# Side-chain replacements in a nanobody against a DUF4391 protein

The target was a bacterial DUF4391 domain-containing protein.

Target sequence: MYGLPISTERKRQLPKKAIYAKFDLTTAQREGFDADVARIDIVAVVSSATIPALSEGVEVKEFYVLDVHMKRRKYDAKNILLLTRLIAQNMVFALRYEDQVQFAIFHTRLFTTAWQTAEQATLPLSGLNLDAVWENIVKAIGHIEVTDGQTLTEQIADNDQRAKLLAQIATLERKMANEKQPRRKREYFEQIKKLKEQI

Starting nanobody, numbered sequentially along the chain: EVQLVESGGGVVQPGRSLRLSCAASGFALMLQVMHWVRQAPGKGLEWIGWISLMGSTGYNPSLKSLVTISRDDSTNTLYLQMNSLRAEDTAIYYCARQAGPSYHRPLDYWGKGTLVTVSS

The two are predicted to dock like this:
Amino acid sequence: MYGLPISTERKRQLPKKAIYAKFDLTTAQREGFDADVARIDIVAVVSSATIPALSEGVEVKEFYVLDVHMKRRKYDAKNILLLTRLIAQNMVFALRYEDQVQFAIFHTRLFTTAWQTAEQATLPLSGLNLDAVWENIVKAIGHIEVTDGQTLTEQIADNDQRAKLLAQIATLERKMANEKQPRRKREYFEQIKKLKEQI
Amino acid sequence: EVQLVESGGGVVQPGRSLRLSCAASGFALMLQVMHWVRQAPGKGLEWIGWISLMGSTGYNPSLKSLVTISRDDSTNTLYLQMNSLRAEDTAIYYCARQAGPSYHRPLDYWGKGTLVTVSS
Repeated sequence: MYGLPISTERKRQLPKKAIYAKFDLTTAQREGFDADVARIDIVAVVSSATIPALSEGVEVKEFYVLDVHMKRRKYDAKNILLLTRLIAQNMVFALRYEDQVQFAIFHTRLFTTAWQTAEQATLPLSGLNLDAVWENIVKAIGHIEVTDGQTLTEQIADNDQRAKLLAQIATLERKMANEKQPRRKREYFEQIKKLKEQI
Repeated sequence: EVQLVESGGGVVQPGRSLRLSCAASGFALMLQVMHWVRQAPGKGLEWIGWISLMGSTGYNPSLKSLVTISRDDSTNTLYLQMNSLRAEDTAIYYCARQAGPSYHRPLDYWGKGTLVTVSS
């Protein structure tokens, strides 16, 4: 399953009613979650007990793969983020809709893959210990390249800042294109130039 | 509101067994890493063990053969089974919730504890 060893495979449902009964969720949260999510199953546990050749990490002792059976392909990401808040575990979500799978993982924010066939959906188990394996999975799902001398978290922050700057530039470019006053048009141009220097 | 309430403590004779309970509310035990910790009179905190989402357990090596952690997801109750009790097992026993998935995260919620006294 997802290219994982058979020793990691599990079959345990997390009943939605048990989640609702144990947490103080608002009616809107429960209804929104129920509109997107049909069923949640733990399908794998990756640890030194399930893969003896894999050492424990300093931070990561185990992680879980959860099948999340979706009621619709276009879901509200808030409902997946809710799971990350309610379950204090390292989790890889396999969001399932019909015969397609999207991987999702939370590391400072939610990262997702494109939708792919279940046959093509695999998770890498590369690394000498669970910290390295976990980091490599986050990198794979998030399409993250970490430069020498940076941590994964630092690289994500740098990538987010760059994305924010690019979005600001795009907004200013649209405003400049629609501006008729030469003085204001020039002001936008200088703002764009200054932001581009920060990239 | 998160609450943890330990019970099952009391006076017990050496060599006997005892099972402590920890009733949890405000969250689902099965979704968290839970710990047992004890504090003998005049001593520091001693970690006993943990239980994870799928029921995997880890124990303090000095206690491993004497204790078992389990839980009942239907009643949202954590258990500590202690065997072959000795006077040195006299302590206040706490259940506690781990703040997150990382091994180094602090225990963010603690029960008030239950006293176990081992004496003849």

All structures and binding effects described here were predicted by computation, and none was measured.

## Trial 1. Met54Leu and Tyr103Phe

The Met54Leu and Tyr103Phe variant was predicted to bind more tightly than the starting design, and became the reference, the best design so far. In CDR2, leucine lay against the same target residues as methionine had: Arg10, Arg12, Ile42, Val45 and Tyr64. In CDR3, Phe103 kept tyrosine's contact with target Lys61 and added a hydrogen bond between its backbone and that of target Glu59. Either the less flexible leucine or the new bond could have helped.

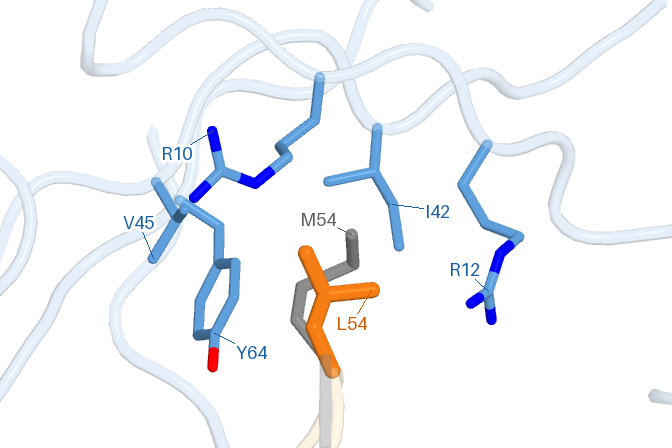
Met54Leu, with the old side chain gray, the new one orange, and target Arg10, Arg12, Ile42, Val45 and Tyr64 blue. The close-ups each come from a single predicted structure, whose polar contacts are dashed; the text goes by what most predictions agree on, which may be fewer bonds.

## Trial 2. Phe27Ile and Gly100Arg

This trial combined Phe27Ile and Gly100Arg, and predicted affinity fell sharply. In CDR1, isoleucine preserved the backbone bond to target Lys22 and the packing against Phe23. In CDR3, where glycine had only grazed target Ala88, arginine reached target Thr84 and Phe106. Meanwhile, binder Ser52 and Ser56 lost their hydrogen bonds to target Glu62, and binder Phe103 lost its backbone bond. Accommodating arginine may have displaced the loops, although its effect was not isolated.

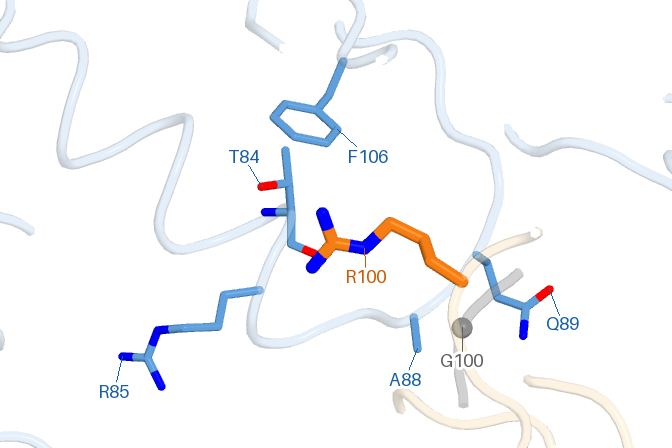
Gly100Arg beside target Thr84, Arg85, Ala88, Gln89 and Phe106.

## Trial 3. Leu54Arg and Ser102Lys

With Leu54Arg and Ser102Lys, computed binding came out far weaker than for the reference. The variant could not be placed reliably, so its contacts were unknown. Binder Ser102 had made little contact with target Glu59, whereas Leu54 had covered nonpolar surface beside target Arg10 and Arg12, a plausibly unfavorable place for another positive charge.

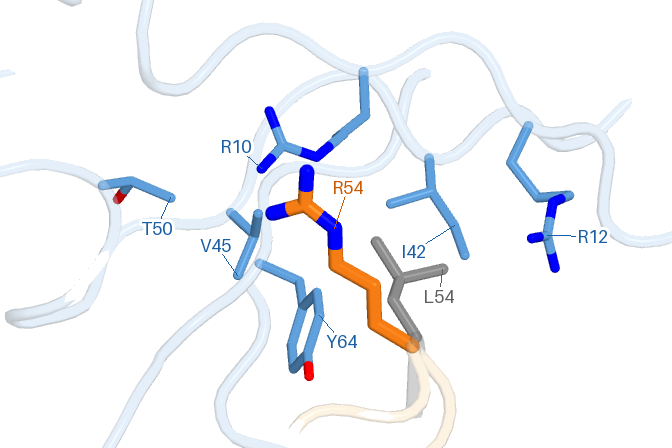
Leu54Arg laid onto the reference pose, near target Arg10, Arg12, Ile42, Val45 and Tyr64.

## Trial 4. Gln32Met and Val33Ser

Relative to the reference, Gln32Met with Val33Ser was predicted to disfavor complex formation. In CDR1, Gln32 had hydrogen-bonded to the backbone of target Leu86; methionine, lacking an amide, instead rested against target Phe23 and Ala88. Binder Ser33 bonded to target Gln89, which valine had scarcely reached, but binder Ser52 and Ser56 lost bonds to target Tyr64 and Glu62, respectively. The new contacts apparently did not repay the losses.

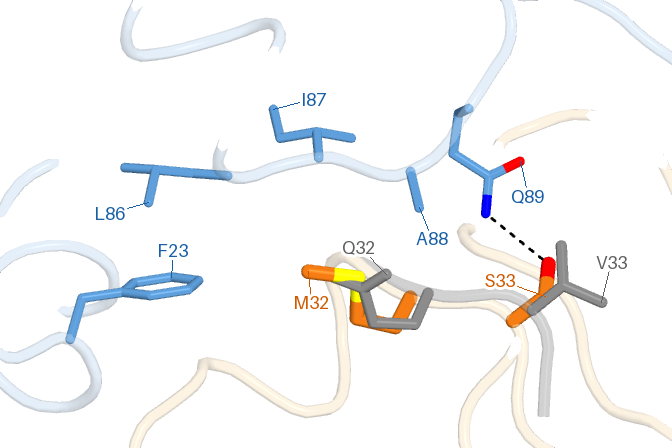
Gln32Met and Val33Ser with target Phe23 and Leu86 through Gln89.

## Trial 5. Leu54Glu and Ser56Tyr

The Leu54Glu and Ser56Tyr variant was expected to bind much less tightly than the reference. No dependable structure emerged. Glutamate might have paid to bury its charge against target Ile42 and Val45, despite the nearby arginines, and the bulky tyrosine might have disrupted serine's hydrogen bond to target Glu62.

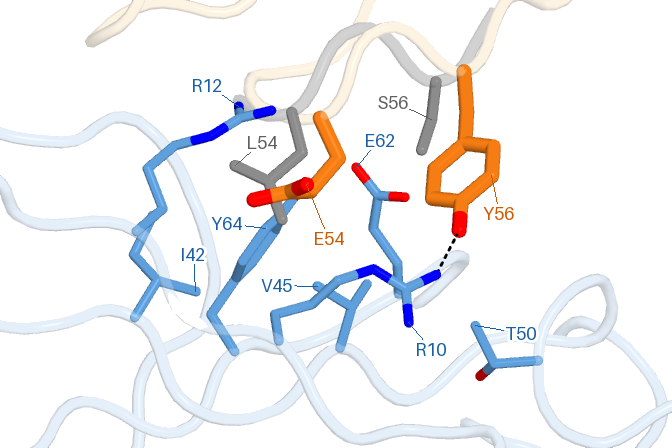
Leu54Glu and Ser56Tyr with target Arg10, Arg12, Ile42, Val45, Glu62 and Tyr64.

## Trial 6. Phe27Tyr and Ser52Asp

Phe27Tyr and Ser52Asp were introduced together, and modelled affinity worsened greatly. The binding geometry was uncertain, leaving only the old contacts as clues. Binder Ser52 had hydrogen-bonded to target Glu62 and Tyr64, so aspartate would probably have faced a like charge. Binder Phe27 had lain against target Phe23, where an added hydroxyl might have lacked a partner.

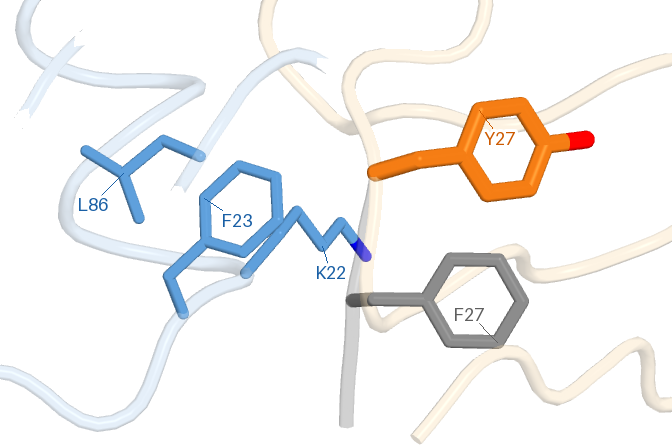
Phe27Tyr with target Lys22, Phe23 and Leu86.

## Trial 7. Gln32Ala

With Gln32Ala, predicted binding came out weaker than for the reference. Alanine gave up the bond to the backbone of target Leu86 and only brushed Ala88 and Gln89. Nearby, target Tyr64 exchanged its bond with binder Ser52 for one with the backbone of binder Leu53. Together with trial 4, this single replacement suggested that glutamine's amide mattered.

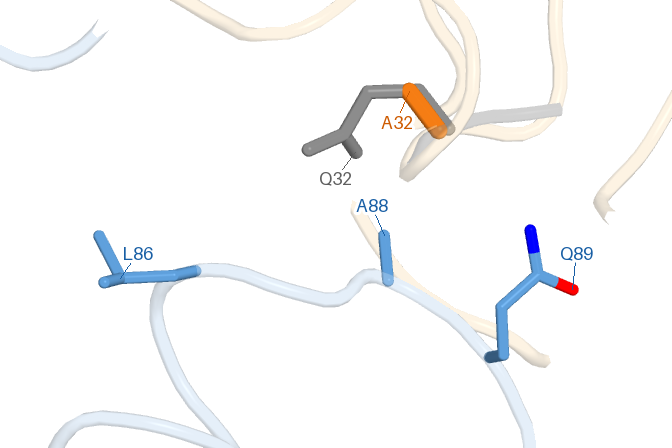
Gln32Ala beside target Leu86, Ala88 and Gln89.

## Trial 8. Ser56His and Phe103Tyr

Relative to the reference, Ser56His with Phe103Tyr was computed to disfavor complex formation strongly. Histidine did not reproduce serine's bond to target Glu62, and binder Tyr103 lost both the backbone bond to target Glu59 and the packing against Lys61. Tyrosine had reached that lysine in the starting design, so its hydroxyl alone was an incomplete explanation.

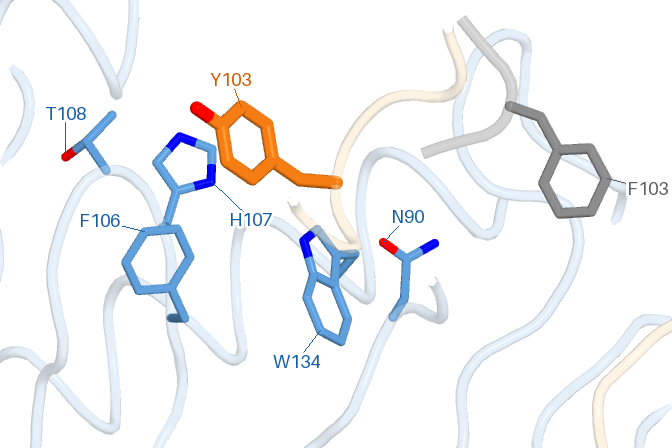
Phe103Tyr, with the old binder laid onto the new pose, near target Asn90, Phe106, His107, Thr108 and Trp134.

## Trial 9. Ala28Ser

Taken alone, Ala28Ser gave a variant predicted to bind about as tightly as the reference, and it was not retained. Serine had looser contact than alanine with target Lys22 and Phe23, while binder Leu31 gained packing against target Ile19. These small shifts may have offset each other.

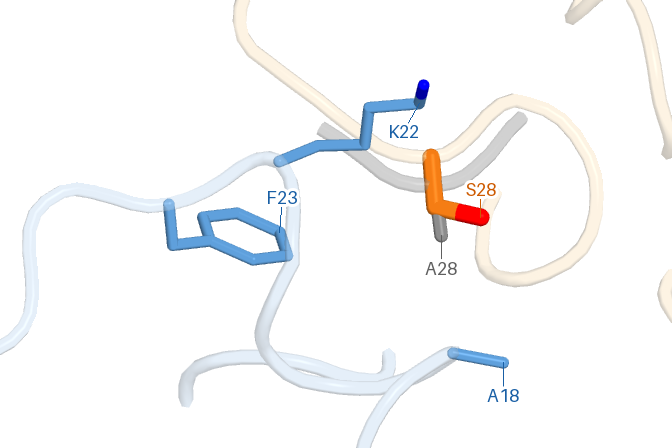
Ala28Ser beside target Ala18, Lys22 and Phe23.

## Trial 10. Leu53Met and His104Ser

This trial paired Leu53Met with His104Ser. Predicted affinity improved, and the variant became the reference. Methionine met target Ile42, Tyr64 and Gln89, just as leucine had. Serine largely relinquished histidine's packing against target Val58 and Glu59, while the backbone of binder Leu31 gained a bond to target Gln89. The contacts did not reveal which replacement helped.

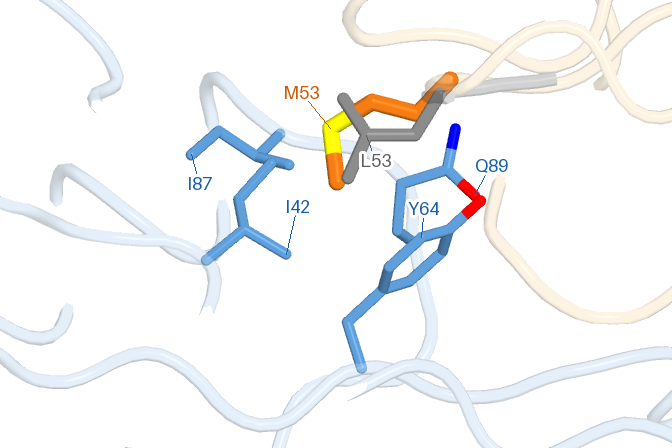
Leu53Met among target Ile42, Tyr64, Ile87 and Gln89.

## Trial 11. Ala28Ser and Ser102Tyr

With Ala28Ser and Ser102Tyr, modelled binding came out about equal to that of the reference, which stayed in place. Binder Ser28 kept contact with target Lys22 but not Phe23. Tyrosine traded serine's bond to target Glu59 for packing against Glu59, Val60, Asn90 and Trp134, plus bonds to target His107 and Trp134. The broader contact brought no evident net gain, perhaps because burying polar groups also costs their bonds to water.

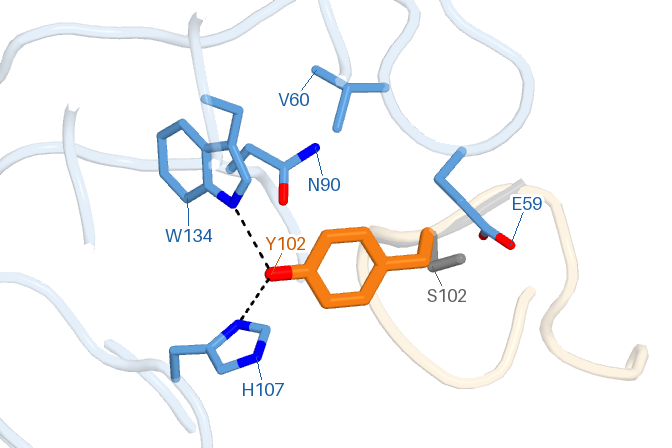
Ser102Tyr with target Glu59, Val60, Asn90, His107 and Trp134.

## Trial 12. Met53Leu and Pro101Leu

Relative to the reference, Met53Leu with Pro101Leu was predicted to make complex formation far less favorable. Binder position 53 kept its partners, but Leu101 lost proline's contact with target Asn90 while retaining Ala88 and Gln89. In CDR1, Phe27 came away from target Lys22 and Phe23, and Leu31 lost its bond to target Gln89. Proline restricts the backbone, so removing it may have altered CDR3 and the seating of the neighboring loop.

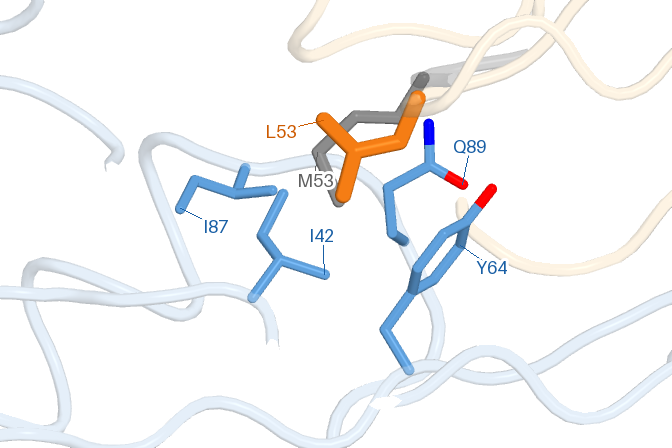
Met53Leu with target Ile42, Tyr64, Ile87 and Gln89.

## Trial 13. Ser52Met

On its own, Ser52Met was expected to tighten binding, and this variant became the reference. Methionine replaced serine's hydrogen bond to target Glu62 with packing against the same residue, and the backbone of binder Gln32 gained a bond to target Gln89. A hydrogen bond that competes with water can be worth little, which may explain why the exchange paid.

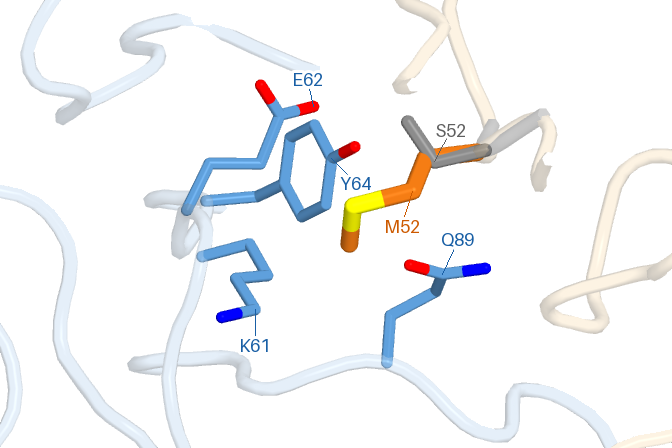
Ser52Met beside target Lys61, Glu62, Tyr64 and Gln89.

## Trial 14. Val33Leu and Pro101Leu

Val33Leu and Pro101Leu came next, and computed affinity dropped steeply. Binder Leu33, like valine, hardly engaged target Ala88 and Gln89. As in trial 12, binder Leu101 missed target Asn90, and binder Leu31 lost its bond to target Gln89. Binder Phe103 and Ser104 also lost packing against target Glu59, although Ser104 gained hydrogen bonds to it. The recurrence cast suspicion on the loss of proline, which was never tested alone.

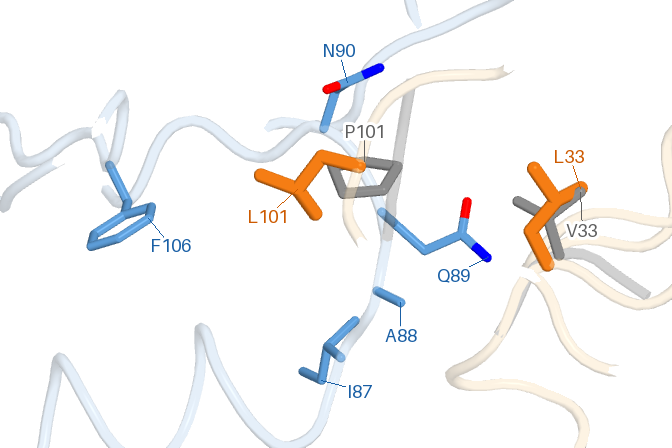
Pro101Leu and Val33Leu with target Ile87 through Asn90 and Phe106.

## Trial 15. Met53Leu

With Met53Leu alone, predicted binding came out about level with the reference, so methionine stayed. Both side chains lay against target Ile42, Tyr64 and Gln89. Their equivalence pointed toward His104Ser for the gain in trial 10 and Pro101Leu for the loss in trial 12, although neighboring binder position 52 had since changed.

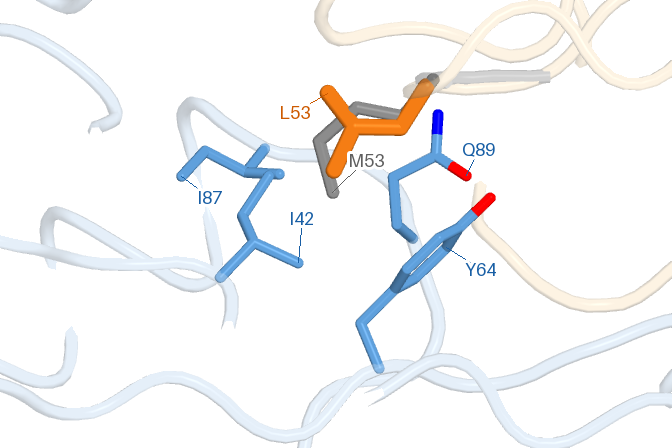
Met53Leu beside target Ile42, Tyr64, Ile87 and Gln89.

## The resulting design and the target's preferences

The best design was that of trial 13, carrying Ser52Met, Leu53Met, Met54Leu, Tyr103Phe and His104Ser. It was predicted to bind far more strongly than the start, with a confidently modelled interface.

Final sequence: EVQLVESGGGVVQPGRSLRLSCAASGFALMLQVMHWVRQAPGKGLEWIGWIMMLGSTGYNPSLKSLVTISRDDSTNTLYLQMNSLRAEDTAIYYCARQAGPSFSRPLDYWGKGTLVTVSS

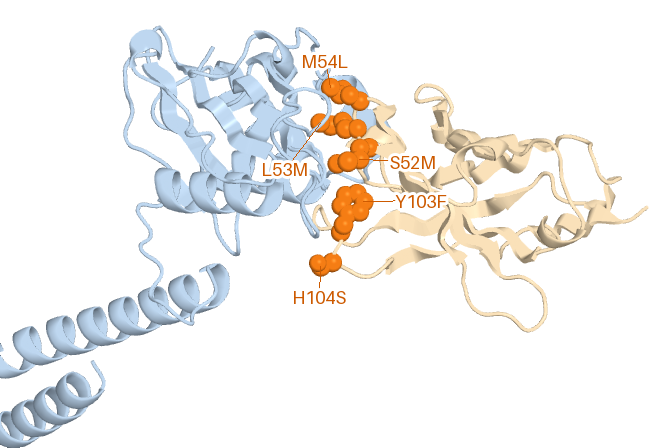
The final complex, with the target pale blue, the binder pale orange, and side chains that differ from the start as orange spheres.

The predictions favored nonpolar side chains in CDR2: methionine at 52 against target Glu62, and methionine or leucine at 53 with leucine at 54 over the target's strand residues Ile42 and Tyr64. Binder Ser56 supplied a small hydrogen-bonding partner for Glu62. In CDR1, the favored designs kept Phe27 and Leu31 against target Phe23, with backbone bonds to target Lys22 and Ala88, and the Gln32 amide bonded to target Leu86. In CDR3, they kept Pro101 against target Ala88 through Asn90, with Phe103 and a small Ser104 beside target Glu59. Serine at binder position 28 was tolerated, alone or with tyrosine at 102.

The predictions argued against removing the amide at binder position 32. On the less certain evidence of paired replacements, they also disfavored charge at 54, aspartate at 52, bulky rings at 56, arginine at 100 and leucine in place of Pro101.